The binder covers a surface near the N-terminus of a Uma2 family endonuclease from Armatimonas, formed by an extended opening segment, a short helix, the loop after it and neighbouring strands. The binder is a 65-residue minibinder that presents its second and third helices and the loop joining them.

Target sequence: MSANPTPFRWSVEAYERVVALGGFAPEQRIELIDGELVEIMPQKPRHSSTIELVEEACRAIAPEGYRVRVQLPLKFTTSVPEPDVAVVQGQLRSFVNSHPATAVLVVEVSDTTLEYDQVVKAPIYAAAGIEDYWIININERTVEVRRQPGPSGYRSLQTYTETDTVAPLFTTVPISVAELLP

Starting binder sequence: MRFELTEEDAEGLTPEERKLAERILEILNEQLEQSSDPESAYSQLKFLLRRFRRMEIRKFRFYRR

Modelled complex:
Amino acid sequence: MSANPTPFRWSVEAYERVVALGGFAPEQRIELIDGELVEIMPQKPRHSSTIELVEEACRAIAPEGYRVRVQLPLKFTTSVPEPDVAVVQGQLRSFVNSHPATAVLVVEVSDTTLEYDQVVKAPIYAAAGIEDYWIININERTVEVRRQPGPSGYRSLQTYTETDTVAPLFTTVPISVAELLP
Amino acid sequence: MRFELTEEDAEGLTPEERKLAERILEILNEQLEQSSDPESAYSQLKFLLRRFRRMEIRKFRFYRR
């Protein structure tokens, strides 16, 4: 028996039932993060332009059988995040009945949300077994690459600057970091 | 522990909005059975209220059973 009250948490199933009923306003963008609803704020031009750069870079290097997804859900055990960019294995129509449960690369683009992407999102992706998690830091002009996921976070962190190249784990083709920055 | 729409809270909802609110409350109350902190559930209602045109969160009533 807990010494403290057990907080209310949405199960993923209950969250999906609310979504299916149309329980959120059409203009709301919502994530479920460890059972809590979180609203995604409107994007600024630097953020949305950087997402387009990342999307193009991923599409240019993704082999057959990989899908690049932009601000679409991943479905984990207790969370349903909407990463800015994710690369998943699958056919174009593989996810018509259920969102992907994993990804070979997740990328978050950070303008004013760096700490959230580092402290809240990273452990969620790591616990879900996401092998390759990148944070694009627009303001510092860096790419943080987190790998080797575990139950409480990633064991590897390497930061790249705009003179570097980095290859995602799903391919051997490097990407210039400068091409991922506005 | 459960949330219910009272007649006062339902004032100003269309019949469609009322049906939706009641369905959402059913789902929320099912989840609430697994919680011992209904105030945290109350805070989650704010995300659902935008669907109902600026309805204020304090119009839903909490009943302890």
């Amino acid at each position: 028996m807990s010494a403290n009250p057990t907080p209310f948490r949405w199960s993923v199933e209950a969250y999906e039932r609310v979504v299916a009923l149309g329980g959120f306003a059409p203009e709301q963008r919502i994530e479920l993060i460890d059972g809590e609803l979180v609203e995604i704020m409107p994007q600024k031009p630097r953020h949305s332009s950087t997402i387009e750069l990342v999307e193009e870079a991923c599409r240019a290097i993704a082999p057959e059988g990989y899908r690049v997804r932009v601000q679409l859900p991943l479905k984990f055990t207790t969370s349903v995040p909407e990463p800015d960019v994710a690369v998943v294995q699958g056919q174009l129509r593989s996810f018509v009945n259920s969102h992907p449960a994993t990804a070979v690369l997740v990328v978050e683009v950070s303008d004013t949300t760096l700490e959230y992407d580092q402290v809240v999102k990273a452990p969620i992706y790591a616990a879900a077994g996401i092998e390759d998690y990148w944070i694009i830091n627009i303001n510092e002009r860096t790419v943080e690459v987190r790998r080797q996921p575990g139950p409480s976070g990633y064991r590897s962190l390497q930061t790249y600057t705009e003179t570097d190249t980095v290859a995602p784990l799903f391919t051997t083709v490097p990407i210039s970091v400068a091409e991922l920055l506005p | 522990m459960r949330f219910e729409l009272t007649e006062e809270d339902a004032e100003g909802l269309t019949p469609e909005e009322r049906k939706l609110a009641e369905r959402i409350l059913e789902i929320l109350n099912e989840q609430l059975e697994q919680s011992s902190d209904p105030e945290s559930a109350y805070s989650q209602l704010k995300f659902l209220l935008r669907r109902f045109r600026r309805m204020e969160i304090r119009k839903f009533r909490f009943y302890r059973r």

All structures and binding outcomes here are computed, not measured. Each variant is built on the template, meaning the best design so far, and is compared with it.

The first variant changes the binder's methionine 55 to alanine, at a third-helix position with no lasting contact with the target. It ranks better and becomes the template. Ala55 makes no lasting contact either, so the contacts do not explain the gain.

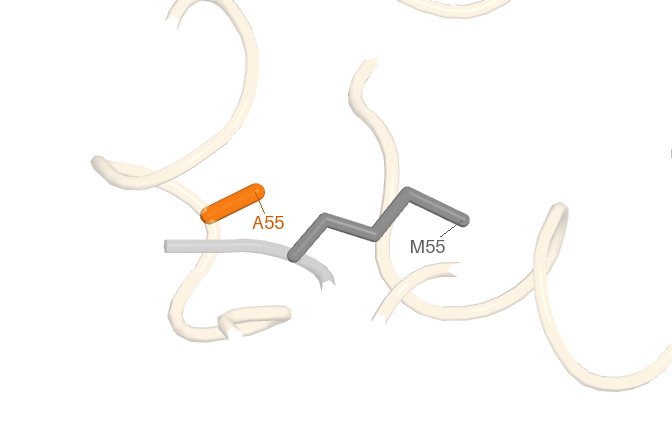
Methionine 55 to alanine, with the old binder laid onto the new pose and no target residue near enough to draw; close-ups show old side chains in gray, new ones in orange and target residues in blue. In every panel, a dashed line is a polar contact in that particular model; the text goes by what most predictions agree on, which may be fewer bonds.

Also in the third helix, phenylalanine 47 is changed to asparagine. The phenylalanine lies against the target's Ile30, Leu37, Val38 and Glu39, and its backbone hydrogen-bonds to Gln28. Predicted affinity falls sharply. Asn47 only grazes the target's Phe24, Gln28 and Leu37, while the binder's Gln44 loses its hydrogen bond to Trp10 and its Arg51 leaves Phe24. A small polar side chain probably cannot cover this largely hydrophobic strand surface.

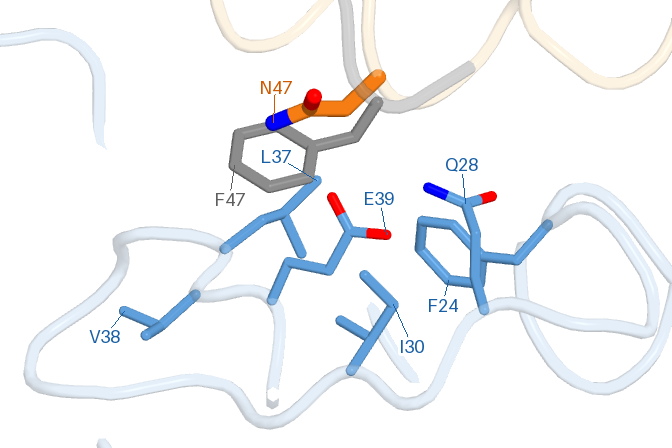
Phenylalanine 47 to asparagine, with target Phe24, Gln28, Ile30, Leu37, Val38 and Glu39.

One helical turn away, a variant changes glutamine 44 to tyrosine. The glutamine contacts the target's Phe8, Glu36 and Leu37, and hydrogen-bonds to both Trp10 and the Leu37 backbone. The variant ranks far worse. It yields no reliable pose, so its contacts cannot be read, but a rigid ring plausibly fits poorly where an amide links two parts of the target.

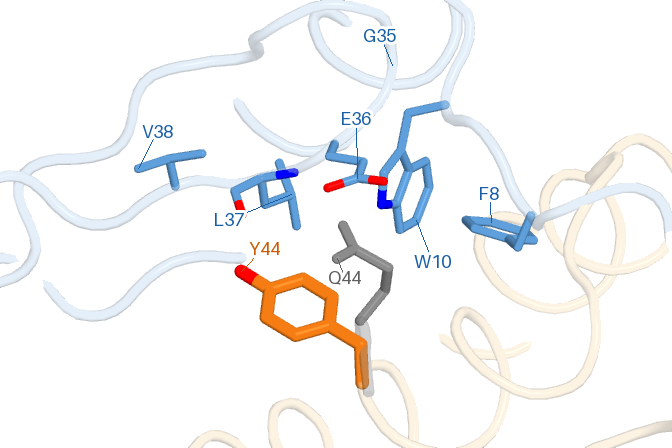
Glutamine 44 to tyrosine, laid onto the template's pose, with target Phe8, Trp10, Glu36 and Leu37.

The next replacement is arginine 51 to methionine. This third-helix arginine rests on the target's loop at Gly23 and Phe24 and hydrogen-bonds to the Gly22 backbone. The variant underperforms in silico. Met51 retains only the Gly23 contact, and its side chain has no donor to offer a backbone carbonyl, which may account for part of the loss.

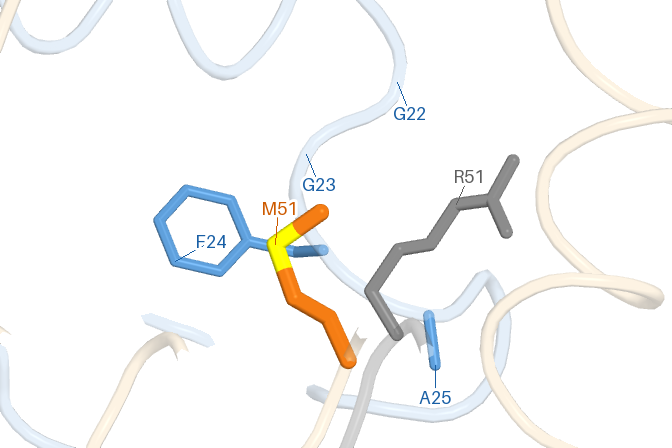
Arginine 51 to methionine, with target Gly22, Gly23, Phe24 and Ala25.

Changing arginine 51 to asparagine puts a short amide against the same loop. Predicted affinity falls. Asn51 still hydrogen-bonds to the target's Gly22 backbone and touches Phe24 and Ala25, so that bond alone appears insufficient to stand in for arginine.

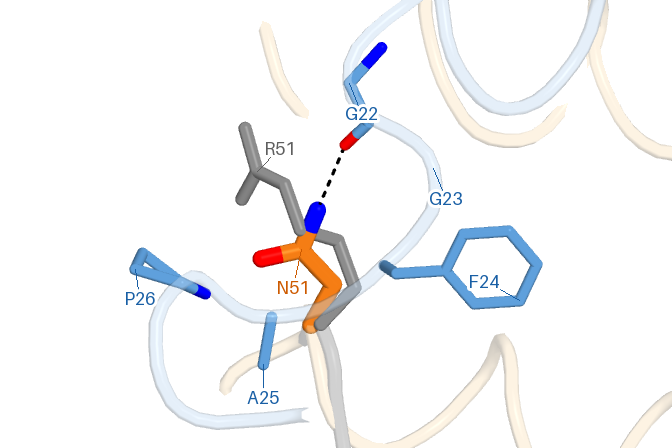
Arginine 51 to asparagine, with the target loop from Gly22 to Pro26.

Another variant changes glutamine 44 to lysine, replacing the amide that links the target's Trp10 and Leu37. This is predicted to be very harmful. Lys44 stays on Phe8 and forms a salt bridge with Glu36, but both original hydrogen bonds disappear. Together with the tyrosine result, this suggests that the site needs glutamine's size and its ability to both donate and accept hydrogen bonds.

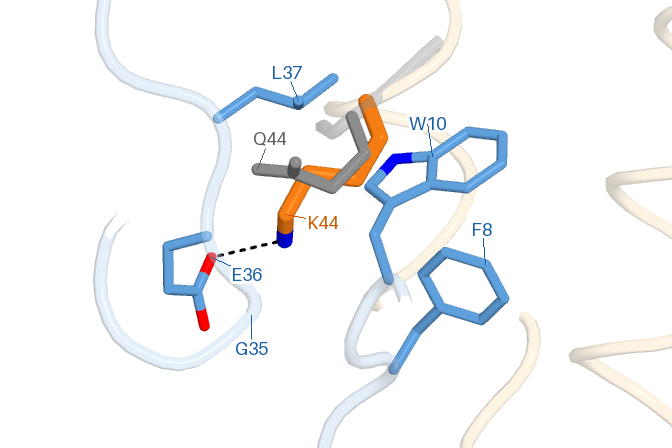
Glutamine 44 to lysine, with target Phe8, Trp10, Glu36 and Leu37.

In the binder's second helix, leucine 32, which leans on the target's Phe8, is changed to tyrosine. The ranking is essentially unchanged, and the template keeps its leucine. Tyr32 also contacts Phe8 and finds no other partner, so the extra bulk seems to add little.

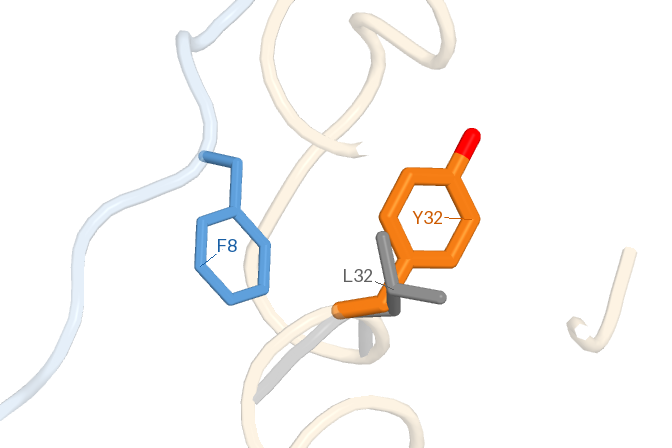
Leucine 32 to tyrosine, with target Phe8.

Changing phenylalanine 47 to tryptophan enlarges the ring that covers the target's Ile30, Leu37, Val38 and Glu39. The variant ranks worse. Trp47 covers the same residues but lacks the backbone hydrogen bond to Gln28, and the binder's Gln44 loses both its packing and its hydrogen bond with Leu37. The larger ring may displace its neighbour from the strand.

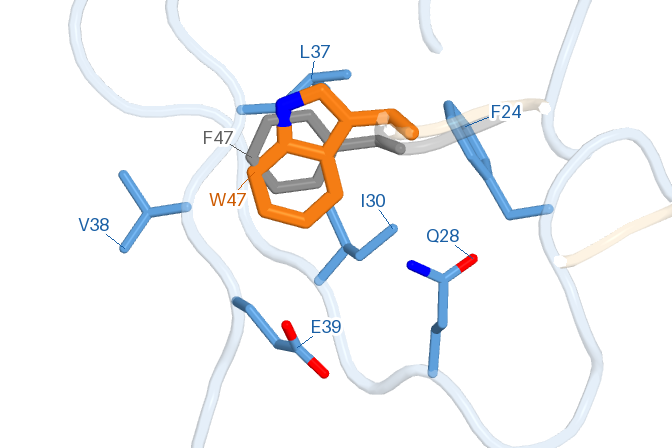
Phenylalanine 47 to tryptophan, with target Gln28, Ile30, Leu37, Val38 and Glu39.

Back at the target's Gly22–Phe24 loop, the binder's arginine 51 is changed to glutamine. It underperforms in silico. Gln51 hydrogen-bonds to the Gly22 and Gly23 backbones and touches Ala25 rather than Phe24; elsewhere, the binder's Gln44 loses its bond to Trp10 and its Phe47 leaves Val38. Methionine, asparagine and glutamine are all shorter and neutral, so arginine's reach, its charge or both probably matter.

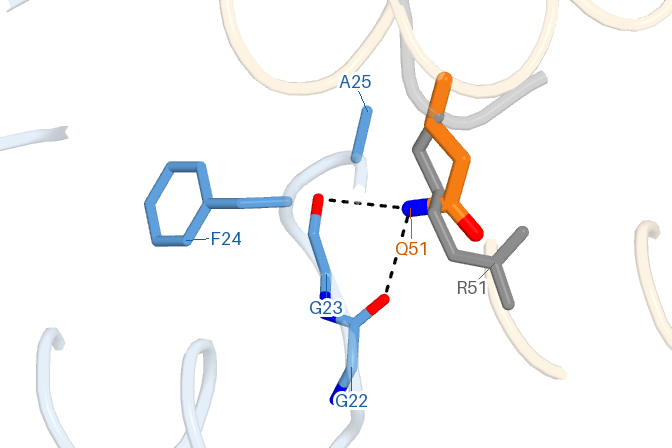
Arginine 51 to glutamine, with target Gly22, Gly23, Phe24 and Ala25.

The following variant changes leucine 28 to phenylalanine in the second helix, where the leucine sits against the target's Phe8 and Trp10. Predicted affinity rises, and this design, which also carries Ala55, becomes the template. Phe28 has the same two partners, so the gain likely reflects fuller packing of a broad, flat ring against two aromatic side chains.

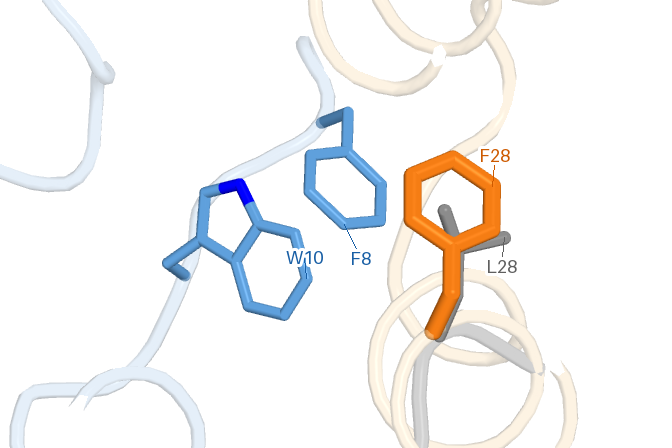
Leucine 28 to phenylalanine, with target Phe8 and Trp10.

One turn along, glutamine 31 is changed to glutamate. The glutamine touches the target's Phe8 and Ala14 and hydrogen-bonds to both the side chain and backbone of Ser11. The replacement is predicted to be harmless but brings no gain, and is not retained. Glu31 preserves all these contacts, consistent with a position that mainly accepts hydrogen bonds, as either residue can.

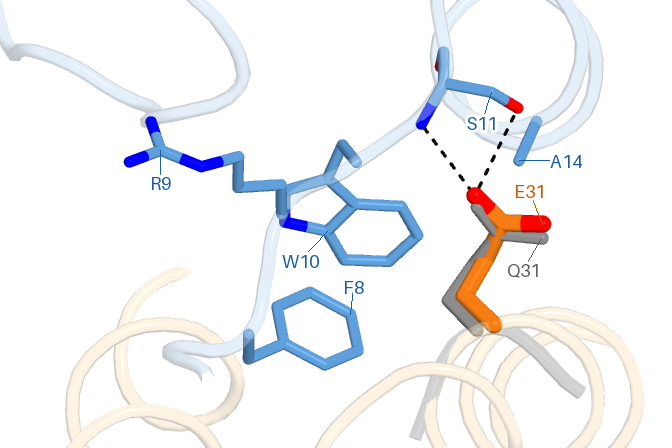
Glutamine 31 to glutamate, with target Phe8, Ser11 and Ala14.

Beside it, changing glutamate 30 to tyrosine replaces the salt-bridge partner of the target's Arg17. The variant ranks about level with the template, which stays as it is. Tyr30 makes no persistent contact, so the salt bridge appears to contribute little, perhaps because water competes for both charges.

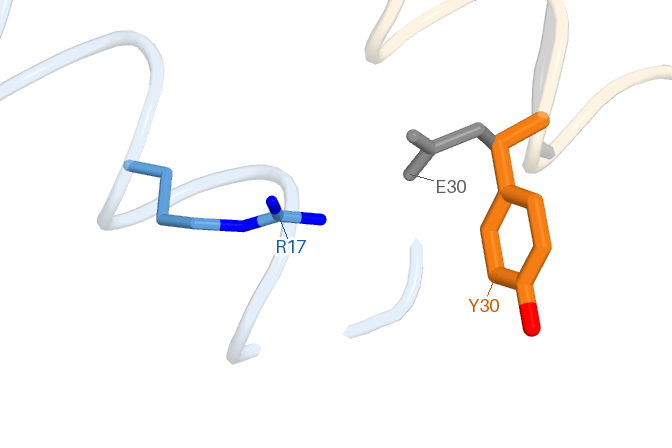
Glutamate 30 to tyrosine, with target Arg17.

In the loop between the binder's second and third helices, serine 35 is changed to glycine. The serine touches the target's Phe8 and hydrogen-bonds to the backbones of Thr6 and Phe8. Predicted affinity falls. Gly35 makes only a backbone-to-backbone bond with Thr6, and the pose shifts. The binder's Gln31 trades its bonds with Ser11 for one with the Arg9 backbone, Leu48 takes over from Ile27 on the target's Val18, and Arg51 gains a backbone bond to Ala25. The serine hydroxyl probably helps keep the binder aligned on the extended segment, and glycine may also loosen the loop.

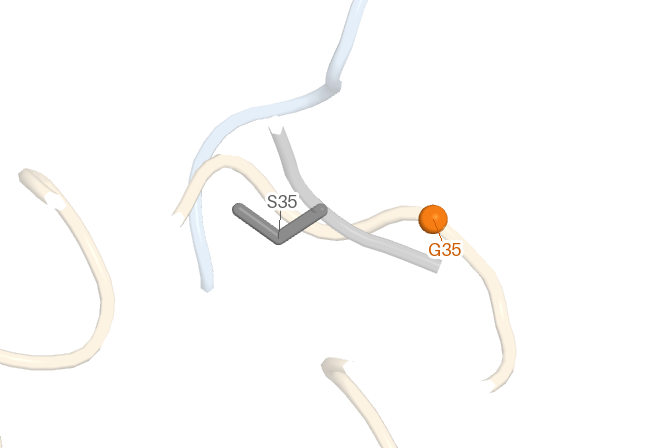
Serine 35 to glycine, with the old binder laid onto the new pose and no target residue near enough to draw.

A third-helix variant changes leucine 48 to arginine, where the leucine nestles against the target's Trp10 and Phe24. It underperforms by a wide margin in silico. No dependable pose emerges, but a likely cause is the cost of burying a long, charged side chain on a hydrophobic patch.

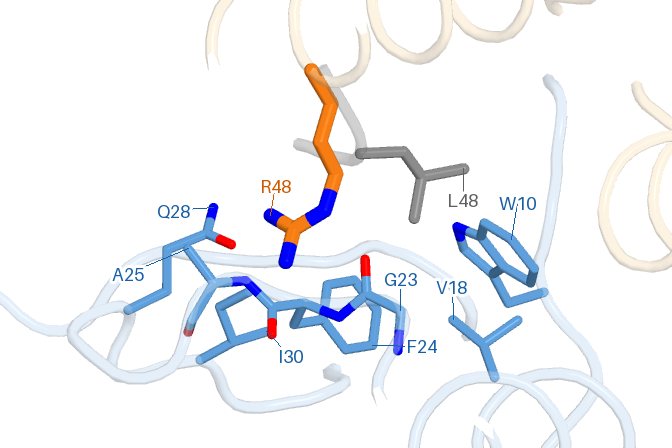
Leucine 48 to arginine, laid onto the template's pose, with target Trp10, Val18, Phe24 and Ile30.

In the second helix, isoleucine 24 is changed to methionine. In the template, the isoleucine only brushes the target's Val18, Leu21 and Gly23. Predicted affinity holds steady, and the replacement is not carried forward. Met24 settles against Gly23, and the binder's Arg51 gains a bond to that residue's backbone but leaves Phe24, while its Phe47 and Arg50 lose their contacts with Gln28. These gains and losses may cancel.

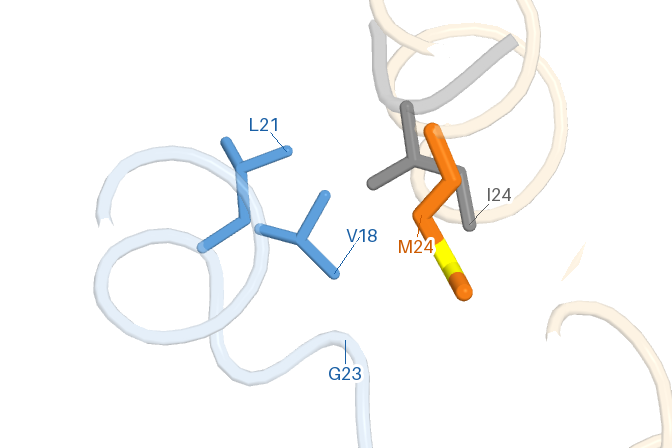
Isoleucine 24 to methionine, with target Val18, Leu21 and Gly23.

The change of phenylalanine 47 to tryptophan is then made on the template containing Phe28, where Phe47 still covers the target's Ile30 and Leu37–Glu39 and bonds to Gln28. It is predicted to be harmful. Trp47 again keeps the packing without the Gln28 bond, and the binder's Gln44 loses its packing on Leu37 and, this time, its bond to Trp10. The disturbance of Gln44 in both backgrounds supports the inference that tryptophan is too large here.

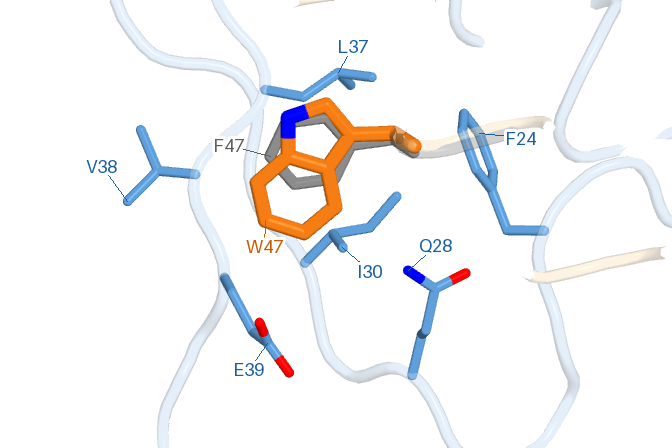
Phenylalanine 47 to tryptophan in the Phe28 template, with target Gln28, Ile30, Leu37, Val38 and Glu39.

The best design overall carries two replacements, methionine 55 to alanine and leucine 28 to phenylalanine. It ranks far better than the starting design, and its interface is predicted with confidence.

Final binder sequence: MRFELTEEDAEGLTPEERKLAERILEIFNEQLEQSSDPESAYSQLKFLLRRFRRAEIRKFRFYRR

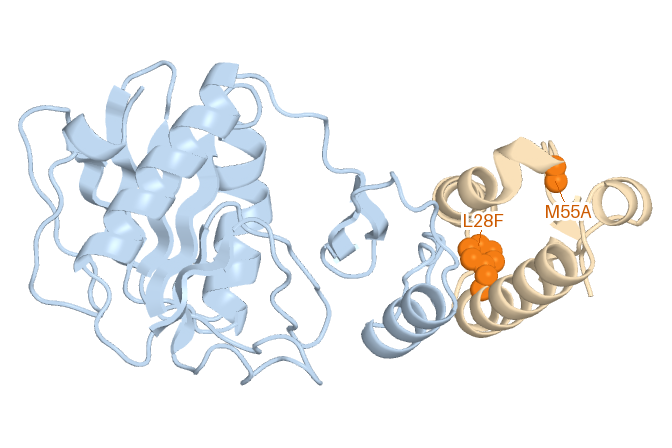
The final complex, with the target in pale blue, the binder in pale orange and the side chains that differ from the start as orange spheres.

The predictions favor a binder that covers this target's hydrophobic surface with well-fitted nonpolar side chains: phenylalanine at binder position 28 against the target's Phe8 and Trp10, leucine at 48 against Trp10 and Phe24, and phenylalanine at 47 over Ile30, Leu37 and Val38. Around these, they favor polar groups that reach the target's backbone: glutamine at 44 linking Trp10 with Leu37, serine at 35 along Thr6 and Phe8, and arginine at 51 on the Gly22 loop. Alanine is preferred to methionine at 55, outside the interface, while positions 24, 30, 31 and 32 each tolerate the one alternative tried. The computed results argue against a positive charge at 48, a small polar residue or an oversized ring at 47, glycine at 35, shorter neutral residues at 51, and giving up the hydrogen bonds of Gln44, even in exchange for a salt bridge.